The binder, a nanobody, covered a patch of large ribosomal subunit protein uL22 where loops meet helices. Leucines, alanines and a proline made up its nonpolar part, flanked by positively charged lysines and arginines.

Target: MEFKAKIMNLRASPRKLKLVADLVRGKKLAEALQQLDASLLALAQPVVKLLRSAEANAKNNHKFGEGVLWVSKIEVGQGPVLKRWRPAARGSAHPIRRPMAHLKLELSDINPKSKTKVATKK

Starting nanobody: QLQLVESGGGLVQAGGSMRLSCAASGFVEIEMMGWHRQAPGKQRELVAKIIDGDAYYDDSVKGRFTISRDNTKNTVYLQMNSLKVEDTAVYYCAALLEDSEDNNPYWGQGTQVTVSS

Structure prediction before any mutation:
Amino acid sequence: MEFKAKIMNLRASPRKLKLVADLVRGKKLAEALQQLDASLLALAQPVVKLLRSAEANAKNNHKFGEGVLWVSKIEVGQGPVLKRWRPAARGSAHPIRRPMAHLKLELSDINPKSKTKVATKK
Amino acid sequence: QLQLVESGGGLVQAGGSMRLSCAASGFVEIEMMGWHRQAPGKQRELVAKIIDGDAYYDDSVKGRFTISRDNTKNTVYLQMNSLKVEDTAVYYCAALLEDSEDNNPYWGQGTQVTVSS
């Protein structure tokens, strides 16, 4: 069983968000949350929020009770980079550049690291 | 280089309120601002942070503390209500620059908050 959650157009750097995603990919959900809660990383909390949202969906909407969940997929997509002018007082404009990211994840009741991978040619 | 200056700390009675401020120096774009705290003998822990207007709180302060940000001044505020003795700690401002290469925030020097019973 797989439980999905996403955030679209999060105003955060995709590069920095990918670093947080890499820390938790393939881990048990409980371990991922514990690691991020102990972390002082600035962008950890959007990932924690999304993980907890997917967990809540698994427990509430699919009656997933005491089973172990794994972070089977977590992907950070590049959103648009908007070059905008922010209106300022007295009619002037202030330039801004806002990278955006898409954060998508799946929780699974199957440990992704215990699967035997099919060997592939290079 | 970014510098963060906290203000507003001090002594307050339990049940009281206090507002912390943190101003970032310079003309920099800041992706995240927030507050952490460290009580004597304990590890630094999250209190609240704000990313593009979205606020995140530790469960121990939800409903009592409110974080807000004035983007025109690069200043973050922490309104602390219904203070408890357990809230006594050094409160540190944190900020992440948009152009930084990692997720390690800059830290302020901290401001002492003491809640007496």

All structures and binding effects here were computed, not measured, and may be mistaken. Numbering is sequential along each chain and follows no antibody scheme.

## Step 1: Positions 31 and 96

Replacing E with S at position 31 and L with F at position 96 made predicted affinity fall sharply from the start. In CDR1, E31 had formed a salt bridge with target K16, while CDR3's L96 had rested against target K16, A42 and L43. No reliable pose emerged, and either replacement could have been responsible.

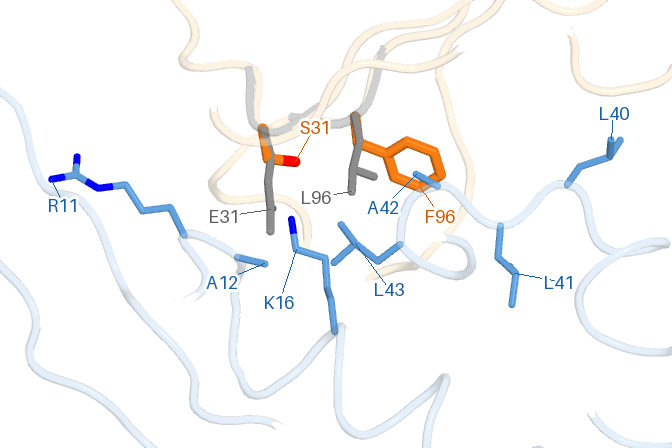
E to S at 31 and L to F at 96 near target K16 and L43, with old side chains gray, new ones orange and target residues blue. Throughout, dashed lines are the polar contacts of just the one model drawn; a bond that most other predictions lack is treated as absent in the text.

## Step 2: Positions 98 and 103

With E to G at position 98 and N to G at position 103, the nanobody was predicted to bind far worse. These CDR3 residues had supplied a salt bridge to target R98 and hydrogen bonds to the target backbone, respectively. Glycine offers no side chain for either job.

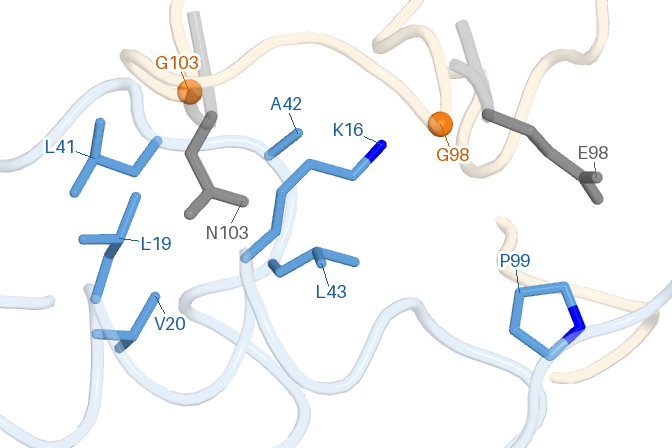
E to G at 98 and N to G at 103, near target K16 and L41.

## Step 3: Position 97

L to P at position 97 gave a better predicted binder, which became the current lead. The backbone hydrogen bond to target K16 survived. Elsewhere, binder K49 gained a hydrogen bond to target Q45, and binder N103 stopped packing against target K16. Proline may have helped by stiffening CDR3.

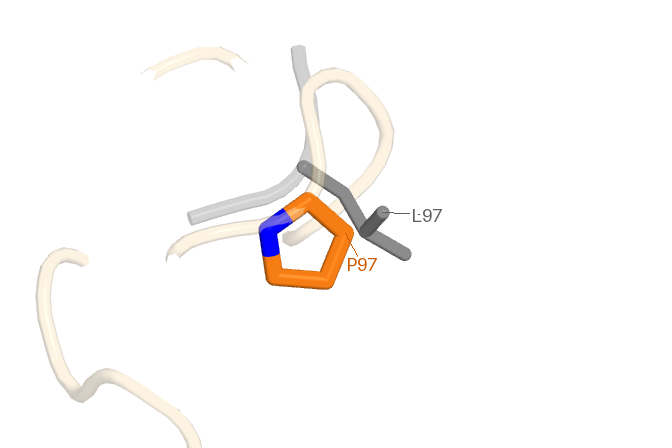
L to P at 97, with no target residue close enough to draw.

## Step 4: Position 49

K to Q at position 49 sent predicted affinity far below the current lead's. This CDR2 lysine had hydrogen-bonded to target Q45 and the backbone of target L41 and A42. Shorter, neutral glutamine probably could not reproduce that network.

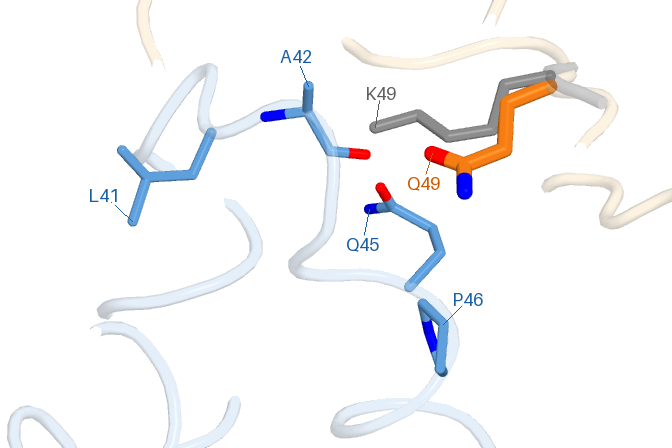
K to Q at 49, near target L41, A42 and Q45.

## Step 5: Position 103

N to W at position 103 made a much poorer predicted binder. Asparagine had nestled against target L41 and L43, bonding to the backbone of target K16, A42 and L43. The variant found no convincing pose, perhaps because tryptophan was too large.

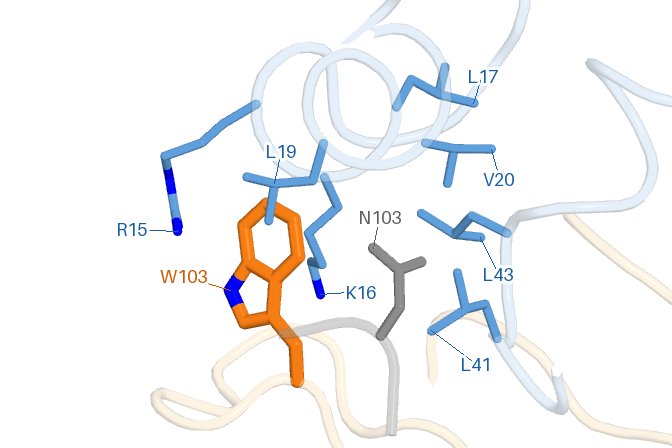
N to W at 103, near target K16, L41 and L43.

## Step 6: Position 104

Predicted affinity fell steeply after N to W at position 104. This CDR3 asparagine had only grazed target L41, so lost contacts did not explain the drop.

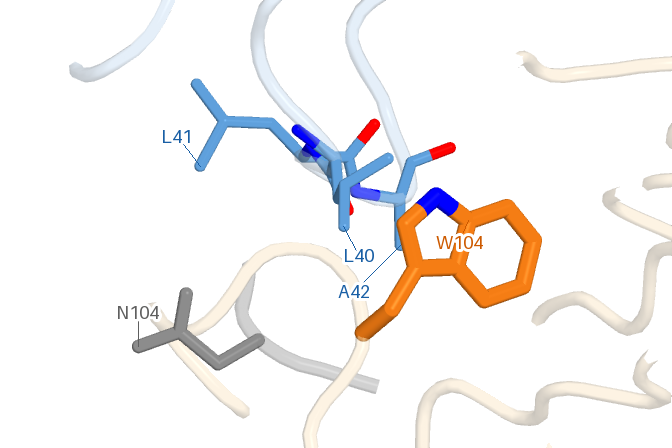
N to W at 104, near target L40, L41 and A42.

## Step 7: Position 31

The variant with E to Y at position 31 was predicted to bind much more weakly. Glutamate had paired with target K16 and hydrogen-bonded to the backbone of target S13. Bulky, uncharged tyrosine cannot form that salt bridge, a likely reason for the loss.

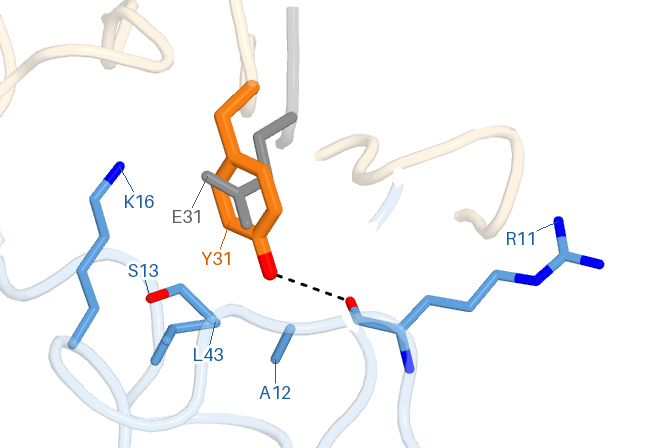
E to Y at 31, near target S13, K16 and L43.

## Step 8: Positions 51 and 103

Together, I to T at position 51 and N to E at position 103 produced a far poorer predicted binder. In CDR2, I51 had leaned on target L43 and P46, a nonpolar surface less suited to threonine. Glutamate may also have been too long for asparagine's place along the target backbone.

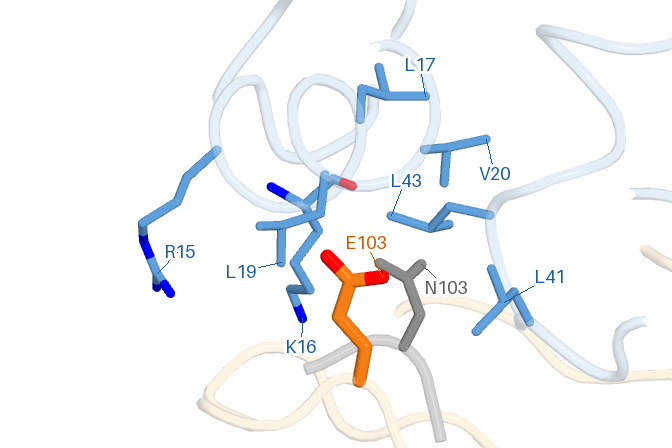
N to E at 103, near target K16, L41 and L43.

## Step 9: Positions 51 and 101

I to V at position 51 with E to D at position 101 made predicted affinity fall. The smaller valine still touched target L43 but no longer reached P46. In CDR3, D101 added a salt bridge to target R15, so the lost packing seemed the likelier cause.

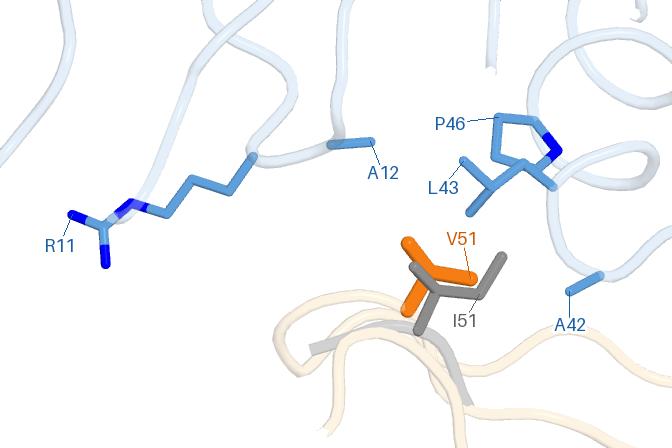
I to V at 51, near target L43 and P46.

## Step 10: Position 56

After Y to W at position 56, the design was predicted to bind worse. Both rings packed against target Q45, P46 and K49, but framework residue W107 lost contact with target L40. The larger CDR2 ring may have shifted how the nanobody sat.

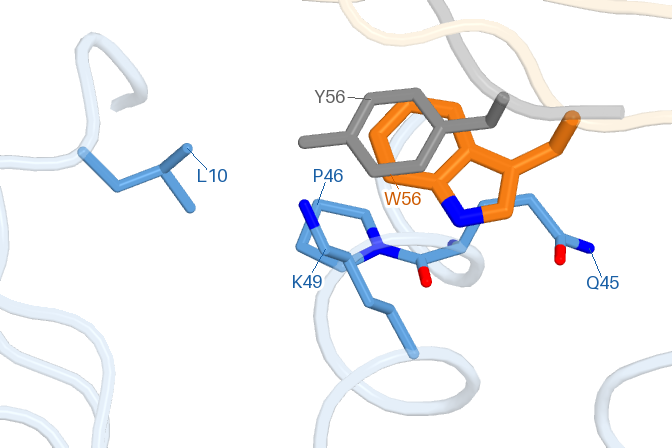
Y to W at 56, near target Q45, P46 and K49.

## Step 11: Positions 52 and 102

Predicted affinity rose with D to G at position 52 and D to T at position 102, and both joined P97 in the current lead. CDR2's D52 had touched target R11 and formed a salt bridge with target R98, whereas glycine only brushed R11. Position 102, in CDR3, hardly met target K16 before or after, and binder S100 lost a hydrogen bond to that lysine. These contacts did not explain the gain, and neither replacement was tested alone.

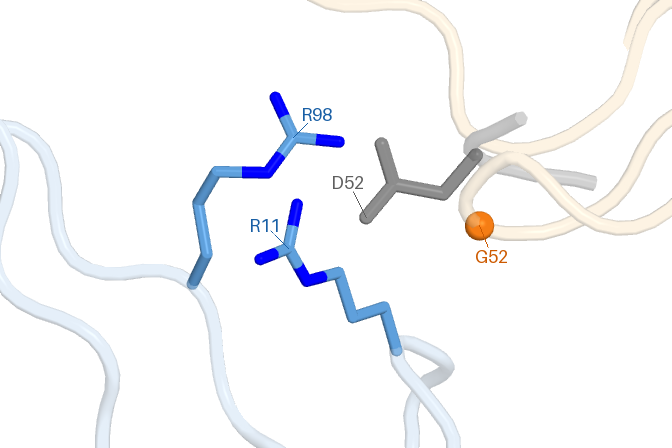
D to G at 52, near target R11 and R98.

## Step 12: Positions 32 and 52

M to G at position 32 plus G to E at position 52 yielded a much poorer predicted binder than the new lead. The pose changed: CDR1's M32 had packed against target A42, but now binder E52 did, while G32 skimmed target L40. Losing methionine may have removed a nonpolar support, though glutamate could also have driven the move.

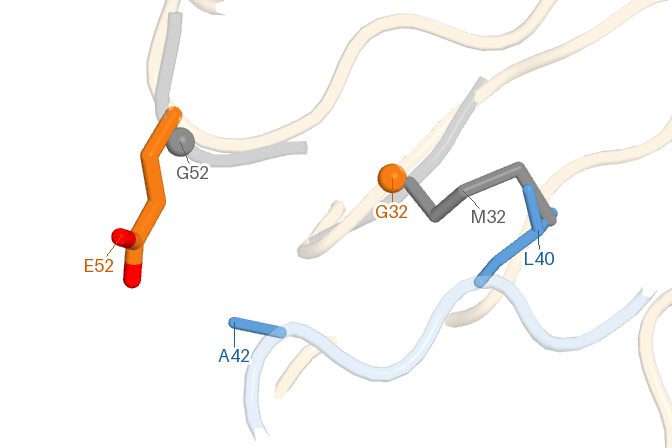
M to G at 32 and G to E at 52 in the new pose, near target L40 and A42.

## Step 13: Positions 56 and 103

Carrying Y to D at position 56 and N to D at position 103, the nanobody was predicted to bind far more weakly. The ring that had covered target Q45, P46 and K49 was gone. Aspartate at 103 also lacked asparagine's side-chain hydrogen-bond donor, and its charge may have been costly beside the target's leucines.

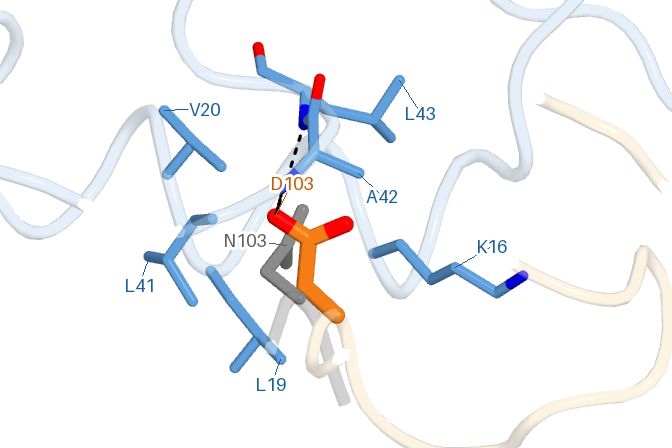
N to D at 103, near target K16, L41 and L43.

## Step 14: Position 104

N to W at position 104, now tried on the newer lead, again made predicted affinity fall sharply. Tryptophan found no lasting contact, while binder E29 lost its packing against target I96 and binder P97 its bond to target K16. The bulk may have disturbed the binding loops.

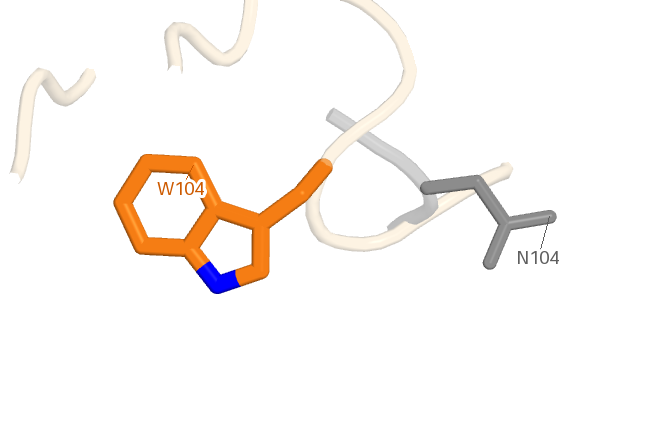
N to W at 104, with no target residue close enough to draw.

## Step 15: Positions 51 and 96

I to R at position 51 and L to Q at position 96 left the design predicted to bind far worse, without a dependable pose. Both original side chains had pressed against target L43, whose nonpolar surroundings probably disfavored charged or polar replacements.

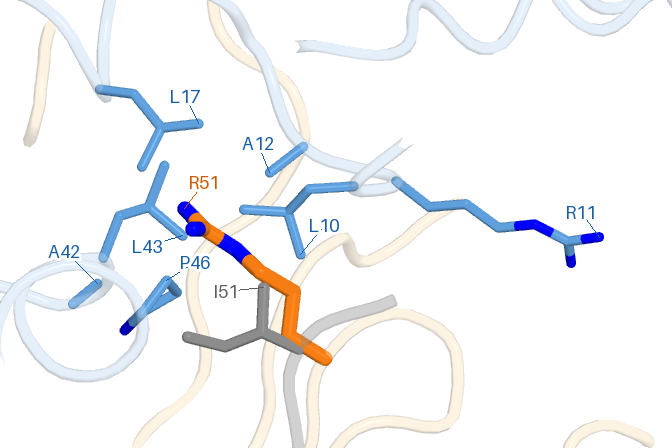
I to R at 51, near target R11, L43 and P46.

## Step 16: Position 103

N to G at position 103 left predicted affinity about unchanged, and the current lead stayed. Glycine kept only the backbone-to-backbone hydrogen bond with target A42. Asparagine's other contacts thus looked dispensable, suggesting that tryptophan had suffered from poor fit. The result also pointed to the loss of binder E98 in step 2, although that step used an earlier design.

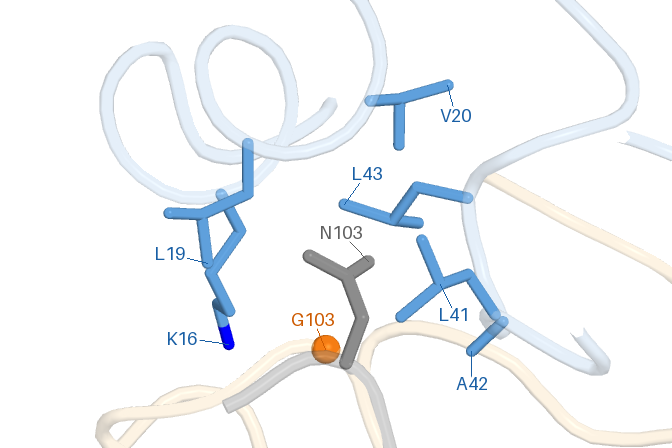
N to G at 103, near target L41, A42 and L43.

## Step 17: Positions 31 and 98

Combining E to V at position 31 with E to A at position 98 caused a large fall in predicted affinity. The glutamates had formed salt bridges with target K16 and R98, respectively. Nonpolar replacements could preserve neither, which plausibly explained the result.

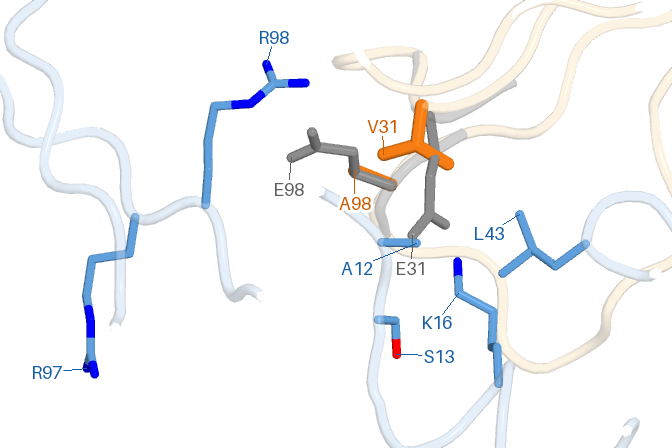
E to V at 31 and E to A at 98, near target K16 and R98.

## Step 18: Positions 49 and 54

K to H at position 49 alongside D to I at position 54 gave a far poorer predicted binder. CDR2's D54 had scarcely reached target L10. Suspicion therefore fell on losing the lysine's bonds to target L41, A42 and Q45, as in step 4.

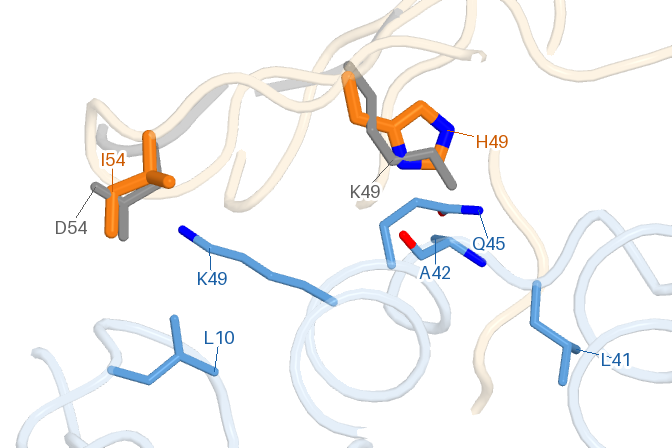
K to H at 49 and D to I at 54, near target L10, A42 and Q45.

## The resulting design

The best design came from step 11 and was predicted to bind far more tightly than the start. It carried D to G at position 52, L to P at position 97 and D to T at position 102.

Final nanobody: QLQLVESGGGLVQAGGSMRLSCAASGFVEIEMMGWHRQAPGKQRELVAKIIGGDAYYDDSVKGRFTISRDNTKNTVYLQMNSLKVEDTAVYYCAALPEDSETNNPYWGQGTQVTVSS

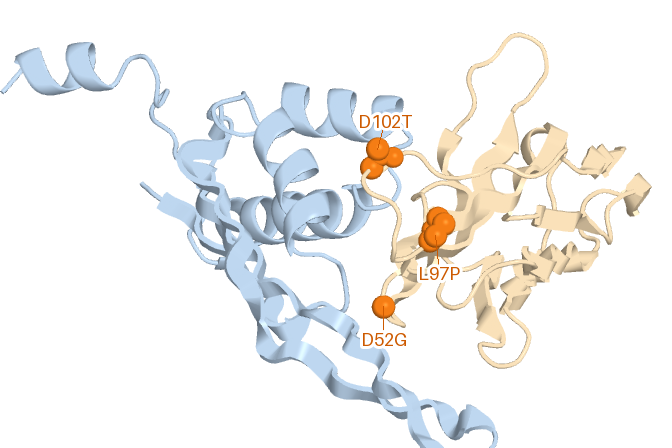
The final complex, with the target pale blue, the binder pale orange and side chains that differ from the start as orange spheres.

## What this target wants

The predictions favored nonpolar binder side chains at M32, I51 and L96 over the patch formed by target A42, L43 and P46, with tyrosine at 56 against the helix. Around these, they favored glutamates at 31 and 98 facing target K16 and R98, and lysine at binder position 49 bonding to the target backbone. Single replacements supported E31, K49 and Y56, while evidence for the others came from pairs.

Proline at 97 was also preferred, as was G52 together with T102, and position 103 accepted asparagine or glycine. The predictions argued against tryptophan at 56, 103 or 104 and, less directly, against acidic residues at 103 or polar ones at 51 and 96.